Design review of a minibinder against a DUF3788 family protein

A leucine on the face of a helix marks the center of this site on the target, a DUF3788 family protein from Eubacteriales. The binder is a helical miniprotein of 65 residues. All structures and binding effects described here are computed, not measured.

Target sequence: MSTDACQNVESAEENEVLRAWKLHMEQVKNQPENLNAELLWQVLCELQKIPFYTVKGIQFTYSIRGYEMFVDRKEKSITQATVLLSAQRVLEKQNQGIAITGPKKIGTFGASYLYPIFRQIGLISVE

Starting binder sequence: SLLYRTLEYVLEIMEKHPDMAFEKVLDKAYKFYDNNSNASPEVRAEAKKKIKDFASEHKEYLKEQ

This is the structural model for those sequences.
Amino acid sequence: MSTDACQNVESAEENEVLRAWKLHMEQVKNQPENLNAELLWQVLCELQKIPFYTVKGIQFTYSIRGYEMFVDRKEKSITQATVLLSAQRVLEKQNQGIAITGPKKIGTFGASYLYPIFRQIGLISVE
Amino acid sequence: SLLYRTLEYVLEIMEKHPDMAFEKVLDKAYKFYDNNSNASPEVRAEAKKKIKDFASEHKEYLKEQ
């Protein structure tokens, strides 16, 4: 009964996870209630330790252990529930025509770090 | 999903009613979840743990604002 998908992902499937995610994003932008939480978490596991930058240009990385995201510049982890709710809110707001122009539009714990991550994986679309 | 609708409800309660006791927020969220769920007791307990963890974390977020 392992629920830690991040630790069980085979490296040979890296491109398959990201490809499945890209297809999934096309499907859920009009039906945000159908967001696949397990697939999202797997995508986030694939991007561990890759550099990201906050809106202010501060570099960070994250790792995932169990059901928590650990940002290297943040003392407290971000729970999986918060990460997944944040993604749901972004999709729902964008489906309603609301642009997610910054972390405050996400409005959850850790939003300053989730914002650039969500942009990288296509959850947030900003012109 | 019902879990994420419940988390959104928690978020709304805590933001609109910042003076509400934390345990009352949880009670409202748990009742909302239970009233709309047909899941087994084990699945419900797991969801309620996630609801509590989220609410605790959001309470901390609001302190930082």

That leucine, target L85, meets Y4, L7 and L11 from the binder's first helix and F54 from its third. Farther along the third helix, binder E57, E60 and Y61 reach the target loops carrying K76, T79 and F109. Each mutant is compared with the baseline, the best design up to that point.

The first mutant is E8Y, in helix 1, where the glutamate lies near the like charge of target E92. Relative to the baseline, E8Y makes the predicted interaction neither stronger nor weaker, and it is not kept. The tyrosine rests on target L85 and hydrogen bonds to E92, while binder E15 gains a salt bridge to target R89. These additions bring no evident benefit.

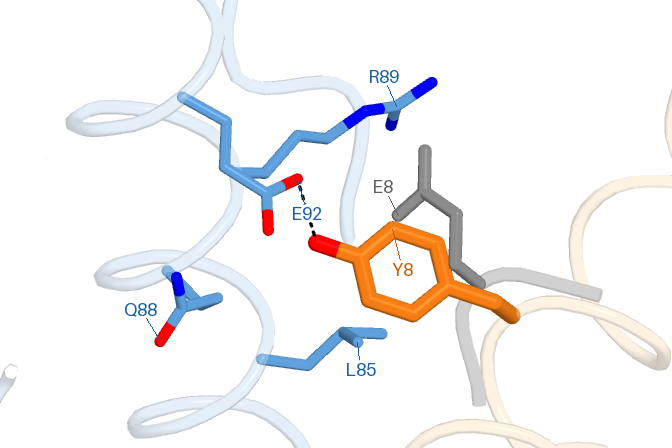
E8Y, with the old side chain in gray, the new one in orange, and target L85, Q88, R89 and E92 in blue. Dashes in these pictures mark polar contacts in a single prediction; the description keeps to bonds found in a majority of the models.

S1K changes the binder's N-terminal loop residue, which has no persistent contact with the target. In this binder, it has essentially no effect on predicted binding, and serine stays. The lysine cannot be placed reliably, and the position is probably too far from the site to matter.

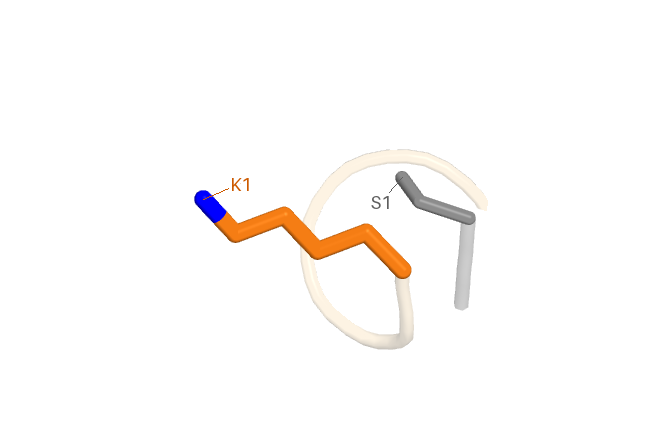
S1K, with no target residue near enough to be drawn.

H58L replaces a helix 3 histidine that only grazes target G107. The mutant shows diminished binding in the model and is set aside. The leucine's placement is uncertain, and so faint an original contact does not explain the loss.

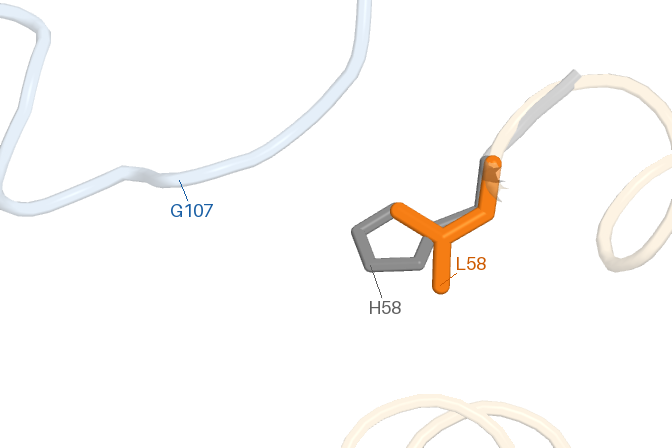
H58L beside target G107.

F54L changes the helix 3 phenylalanine that lies against target T82 and L85. In this variant, the predicted interaction is greatly strengthened, and it becomes the baseline. Leucine keeps the contact with target L85, which binder E8 now also reaches, while binder L11 loses touch with target R89. A smaller hydrophobic side chain may let the binder settle more comfortably against the target helix.

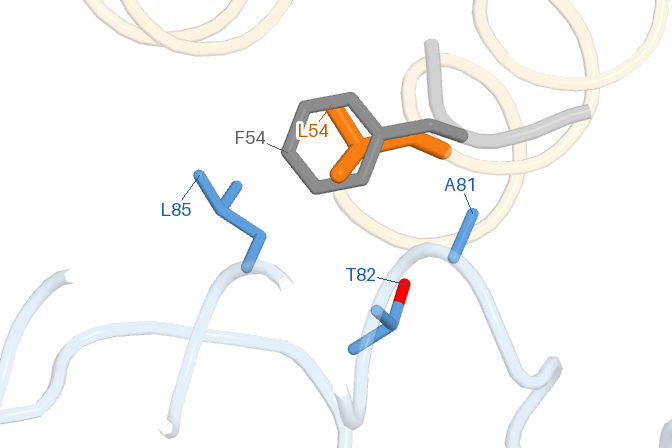
F54L with target A81, T82 and L85.

E8Y returns on the F54L background, where the glutamate touches target L85 and forms a salt bridge with R89, still close to E92. When the change is modeled, the complex is destabilized, so E8 stays. Tyrosine contacts target L85, Q88 and R89 and hydrogen bonds to the backbone of Q88 and R89, and binder E15 again pairs with that arginine. The likely difference from the earlier attempt is that E8 now has a salt bridge to lose.

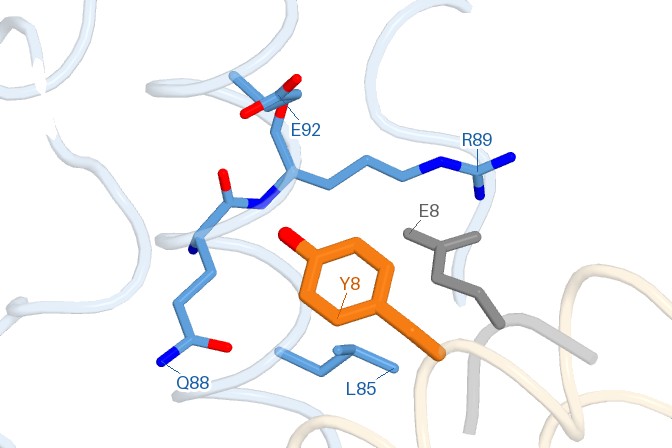
E8Y with target L85, Q88, R89 and E92.

E64Q removes the charge from a helix 3 glutamate that forms a salt bridge with target K74. The change seems to help predicted binding a great deal, and F54L/E64Q becomes the baseline. The glutamine makes no lasting contact with the target, so the contacts do not account for the gain.

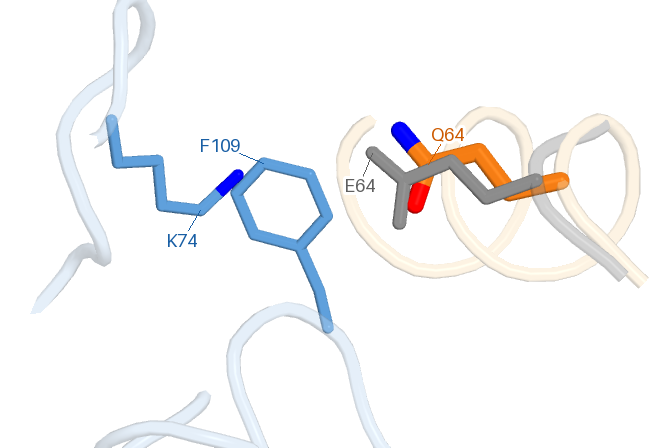
E64Q with target K74 and F109.

L54I puts an isomer in place of the leucine, which in this baseline sits against target A81, T82 and L85. It makes the predicted interaction far weaker, and leucine is retained. Isoleucine reaches target A81 and L85 but not T82. Binder L11 regains target R89, but binder K50 leaves target A81, binder D53 leaves target T79, and binder E57 loses its hydrogen bond to the T79 backbone. Branching next to the backbone plausibly shifts the way helix 3 sits.

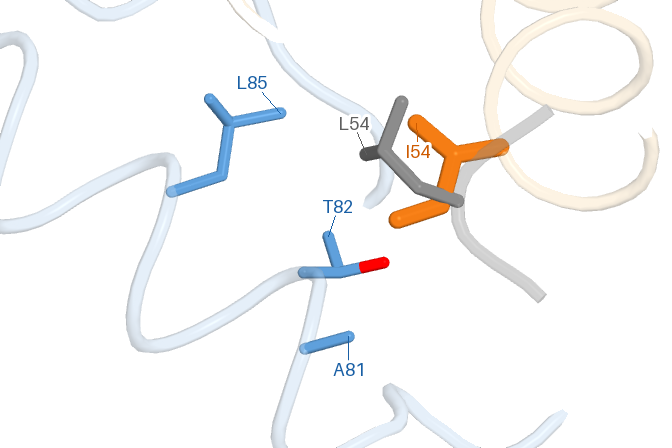
L54I with target A81, T82 and L85.

E57L replaces the helix 3 glutamate that hydrogen bonds to target T79 and T82, including the T79 backbone, and leans on T79 and F109. When introduced, it severely impairs predicted binding and is dropped. The model gives the leucine no dependable position. A hydrocarbon side chain cannot accept hydrogen bonds, which probably explains the cost.

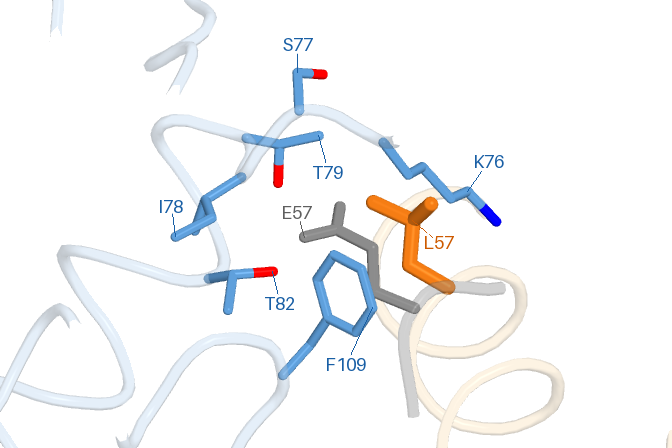
E57L with target K76, S77, I78, T79, T82 and F109.

K50I changes a helix 3 lysine that rests against target A81. The mutant's computed binding is sharply diminished, so lysine stays. Isoleucine hardly reaches that alanine, and binder D53 and L54 lose their contacts with target T79 and T82, respectively. The short, branched side chain may be unable to supply the reach that seats this part of the helix.

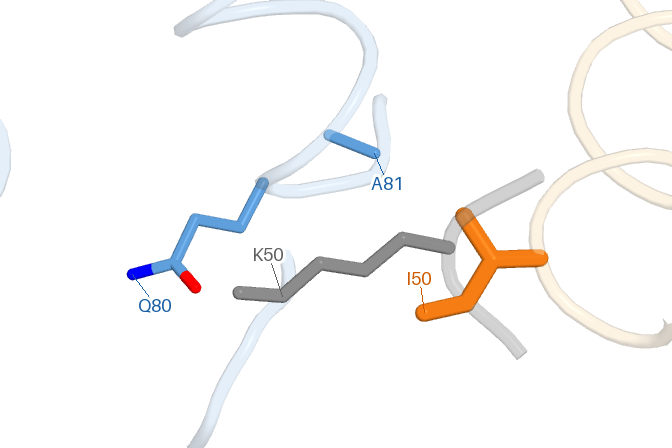
K50I with target Q80 and A81.

L11E puts a charge on helix 1 where leucine touches target L85. In this variant, the predicted interaction is greatly weakened, and the change is not kept. The glutamate still touches target L85 and adds a salt bridge to R89. In this background, the new pairing apparently fails to repay the cost of putting a charge beside a hydrophobic residue.

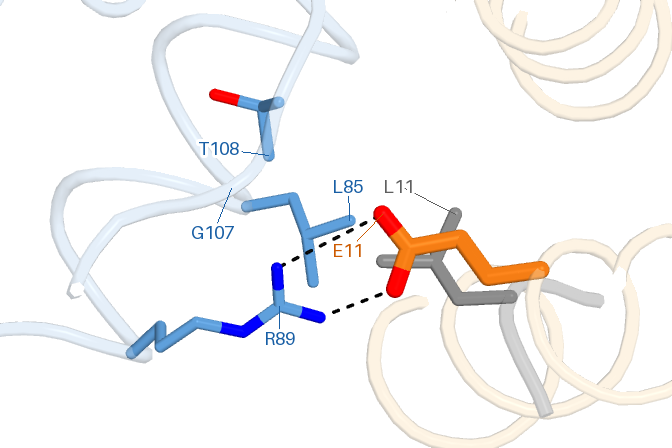
L11E with target L85, R89, G107 and T108.

E8D shortens the helix 1 glutamate that contacts target L85 and pairs with R89. When it is modeled, the complex is strongly destabilized, and E8 remains. The aspartate has no well-defined placement. Since the charge is unchanged, the result suggests that length matters for reaching those partners.

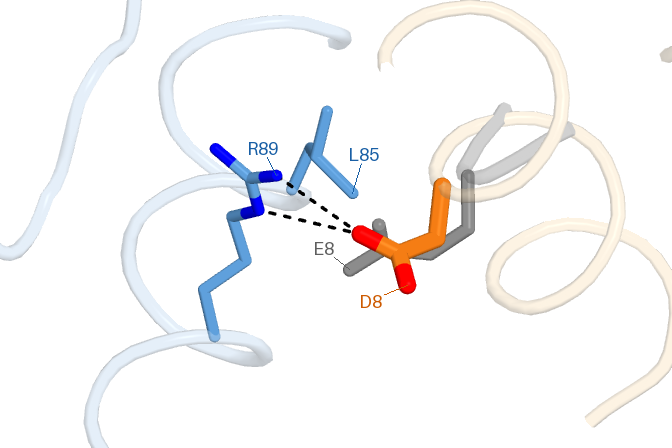
E8D with target L85 and R89.

E57D makes the same shortening in helix 3, at the glutamate that hydrogen bonds to target T79 and T82 and touches F109. It seems to help binding in the prediction, and F54L/E57D/E64Q becomes the baseline. Aspartate keeps those interactions and also fits closely against target T82. Binder E8 gains close contact with target R89, as does binder E60 with target K76. The shorter carboxylate may draw the surfaces together.

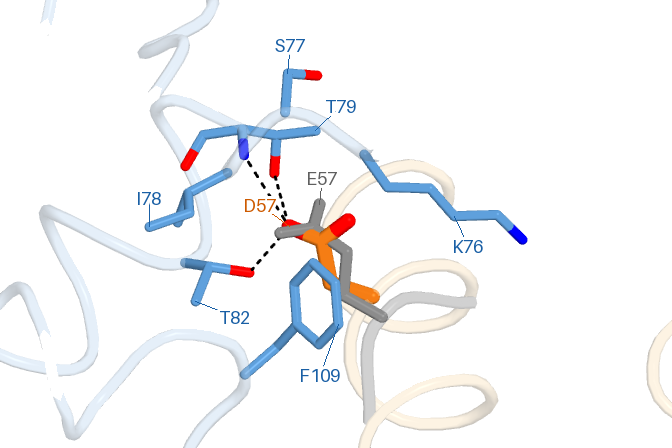
E57D with target K76, S77, I78, T79, T82 and F109.

Y4I replaces the helix 1 tyrosine lying across target L84, L85 and Q88. Relative to the baseline, it leaves the predicted interaction about as strong, and tyrosine stays. Isoleucine holds target L85 and Q88 but gives up L84, suggesting that neither the ring nor that contact is essential.

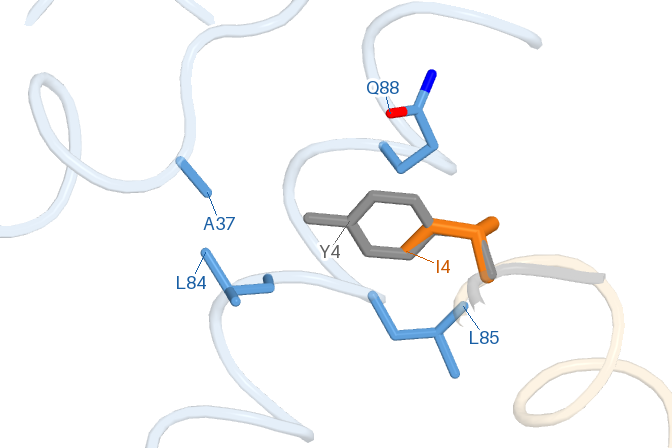
Y4I with target A37, L84, L85 and Q88.

L11E is tried again with E57D present, the leucine still touching target L85. Introduced into this binder, it has no appreciable effect on predicted binding and is not carried forward. The glutamate again touches target L85 and pairs with R89. Binder D57 takes over the salt bridge to target K76 from binder E60, and binder E8 loses close contact with target L85 and R89. This rearrangement may offset the cost of the charge, though the glutamate's own contacts do not explain why the backgrounds differ.

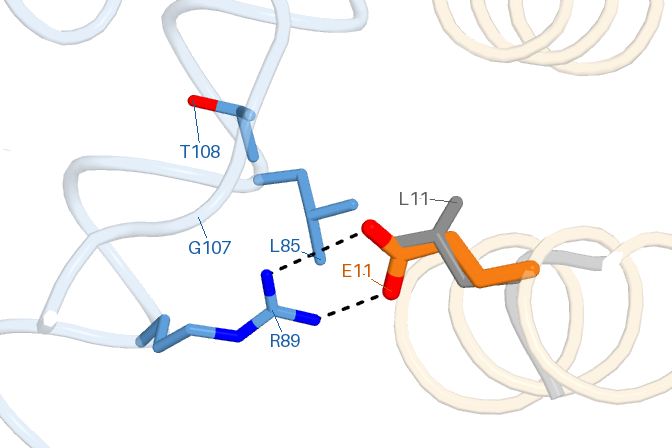
L11E with target L85, R89, G107 and T108.

E60N changes the helix 3 glutamate that lies against target K76 and F109 and forms a salt bridge with the lysine. The mutant's predicted binding is preserved, and the baseline stands. Asparagine touches the same residues without the salt bridge, so that charge pair probably contributes little.

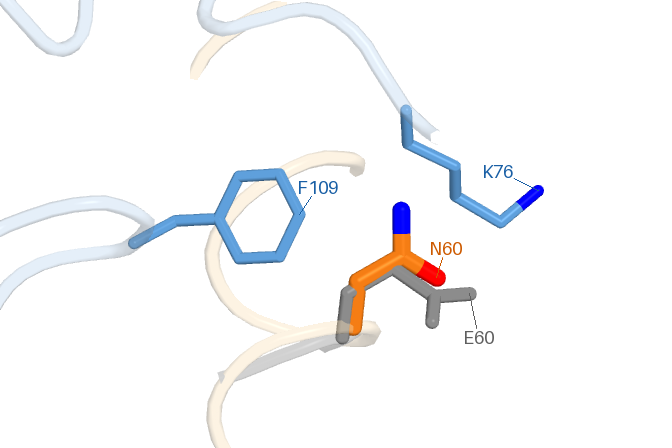
E60N with target K76 and F109.

D57Y puts an aromatic ring in place of the aspartate that hydrogen bonds to target T79 and T82 and sits against F109. In this variant, the computed interaction is greatly weakened, and aspartate is kept. No reliable arrangement emerges for the tyrosine. It is probably too bulky here and, like leucine, cannot reproduce a carboxylate's hydrogen bonds.

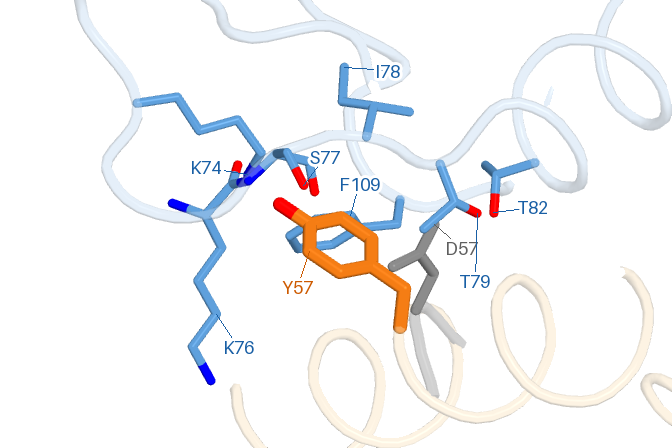
D57Y laid onto the earlier design's pose, with target residues including K76, T79, T82 and F109.

The best design overall is F54L/E57D/E64Q, which is predicted to bind far better than the starting binder and has a confidently modeled interface.

Final binder sequence: SLLYRTLEYVLEIMEKHPDMAFEKVLDKAYKFYDNNSNASPEVRAEAKKKIKDLASDHKEYLKQQ

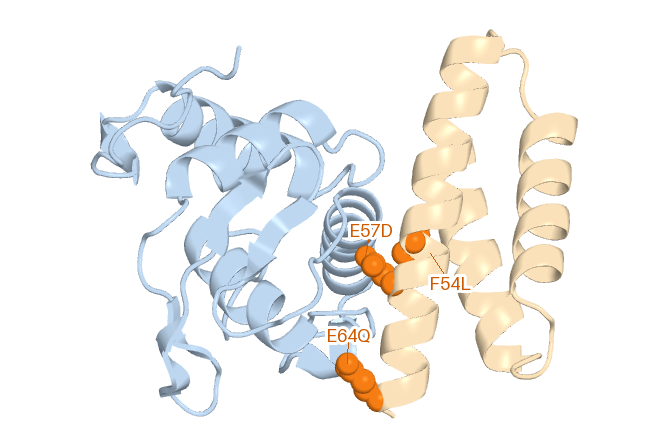
The whole final complex, with the target in pale blue, the binder in pale orange, and side chains that differ from the start as orange spheres.

The predictions favor a binder that surrounds target L85 with nonpolar surface, supplied here by Y4, L7, L11, L54 and the stem of E8. Shape matters at binder position 54, where leucine does far better than phenylalanine or isoleucine. Position 8 favors glutamate once it can pair with target R89. Position 57 calls for a carboxylate, preferably aspartate, to hydrogen bond with target T79 and T82. Along the same helix, binder K50 and D53 meet target A81 and T79, while binder E60 and Y61 cover target K76 and G107 to F109.

There is some latitude in the binder, with lysine tolerated at position 1, isoleucine at 4 and asparagine at 60. Salt bridges alone are a poor guide, since glutamine is strongly favored at 64 despite giving one up. The predictions argue against isoleucine at 50 or 54, leucine or tyrosine at 57, leucine at 58, and aspartate or tyrosine in place of a paired E8. Leucine remains the safer choice at 11, where glutamate is at best neutral.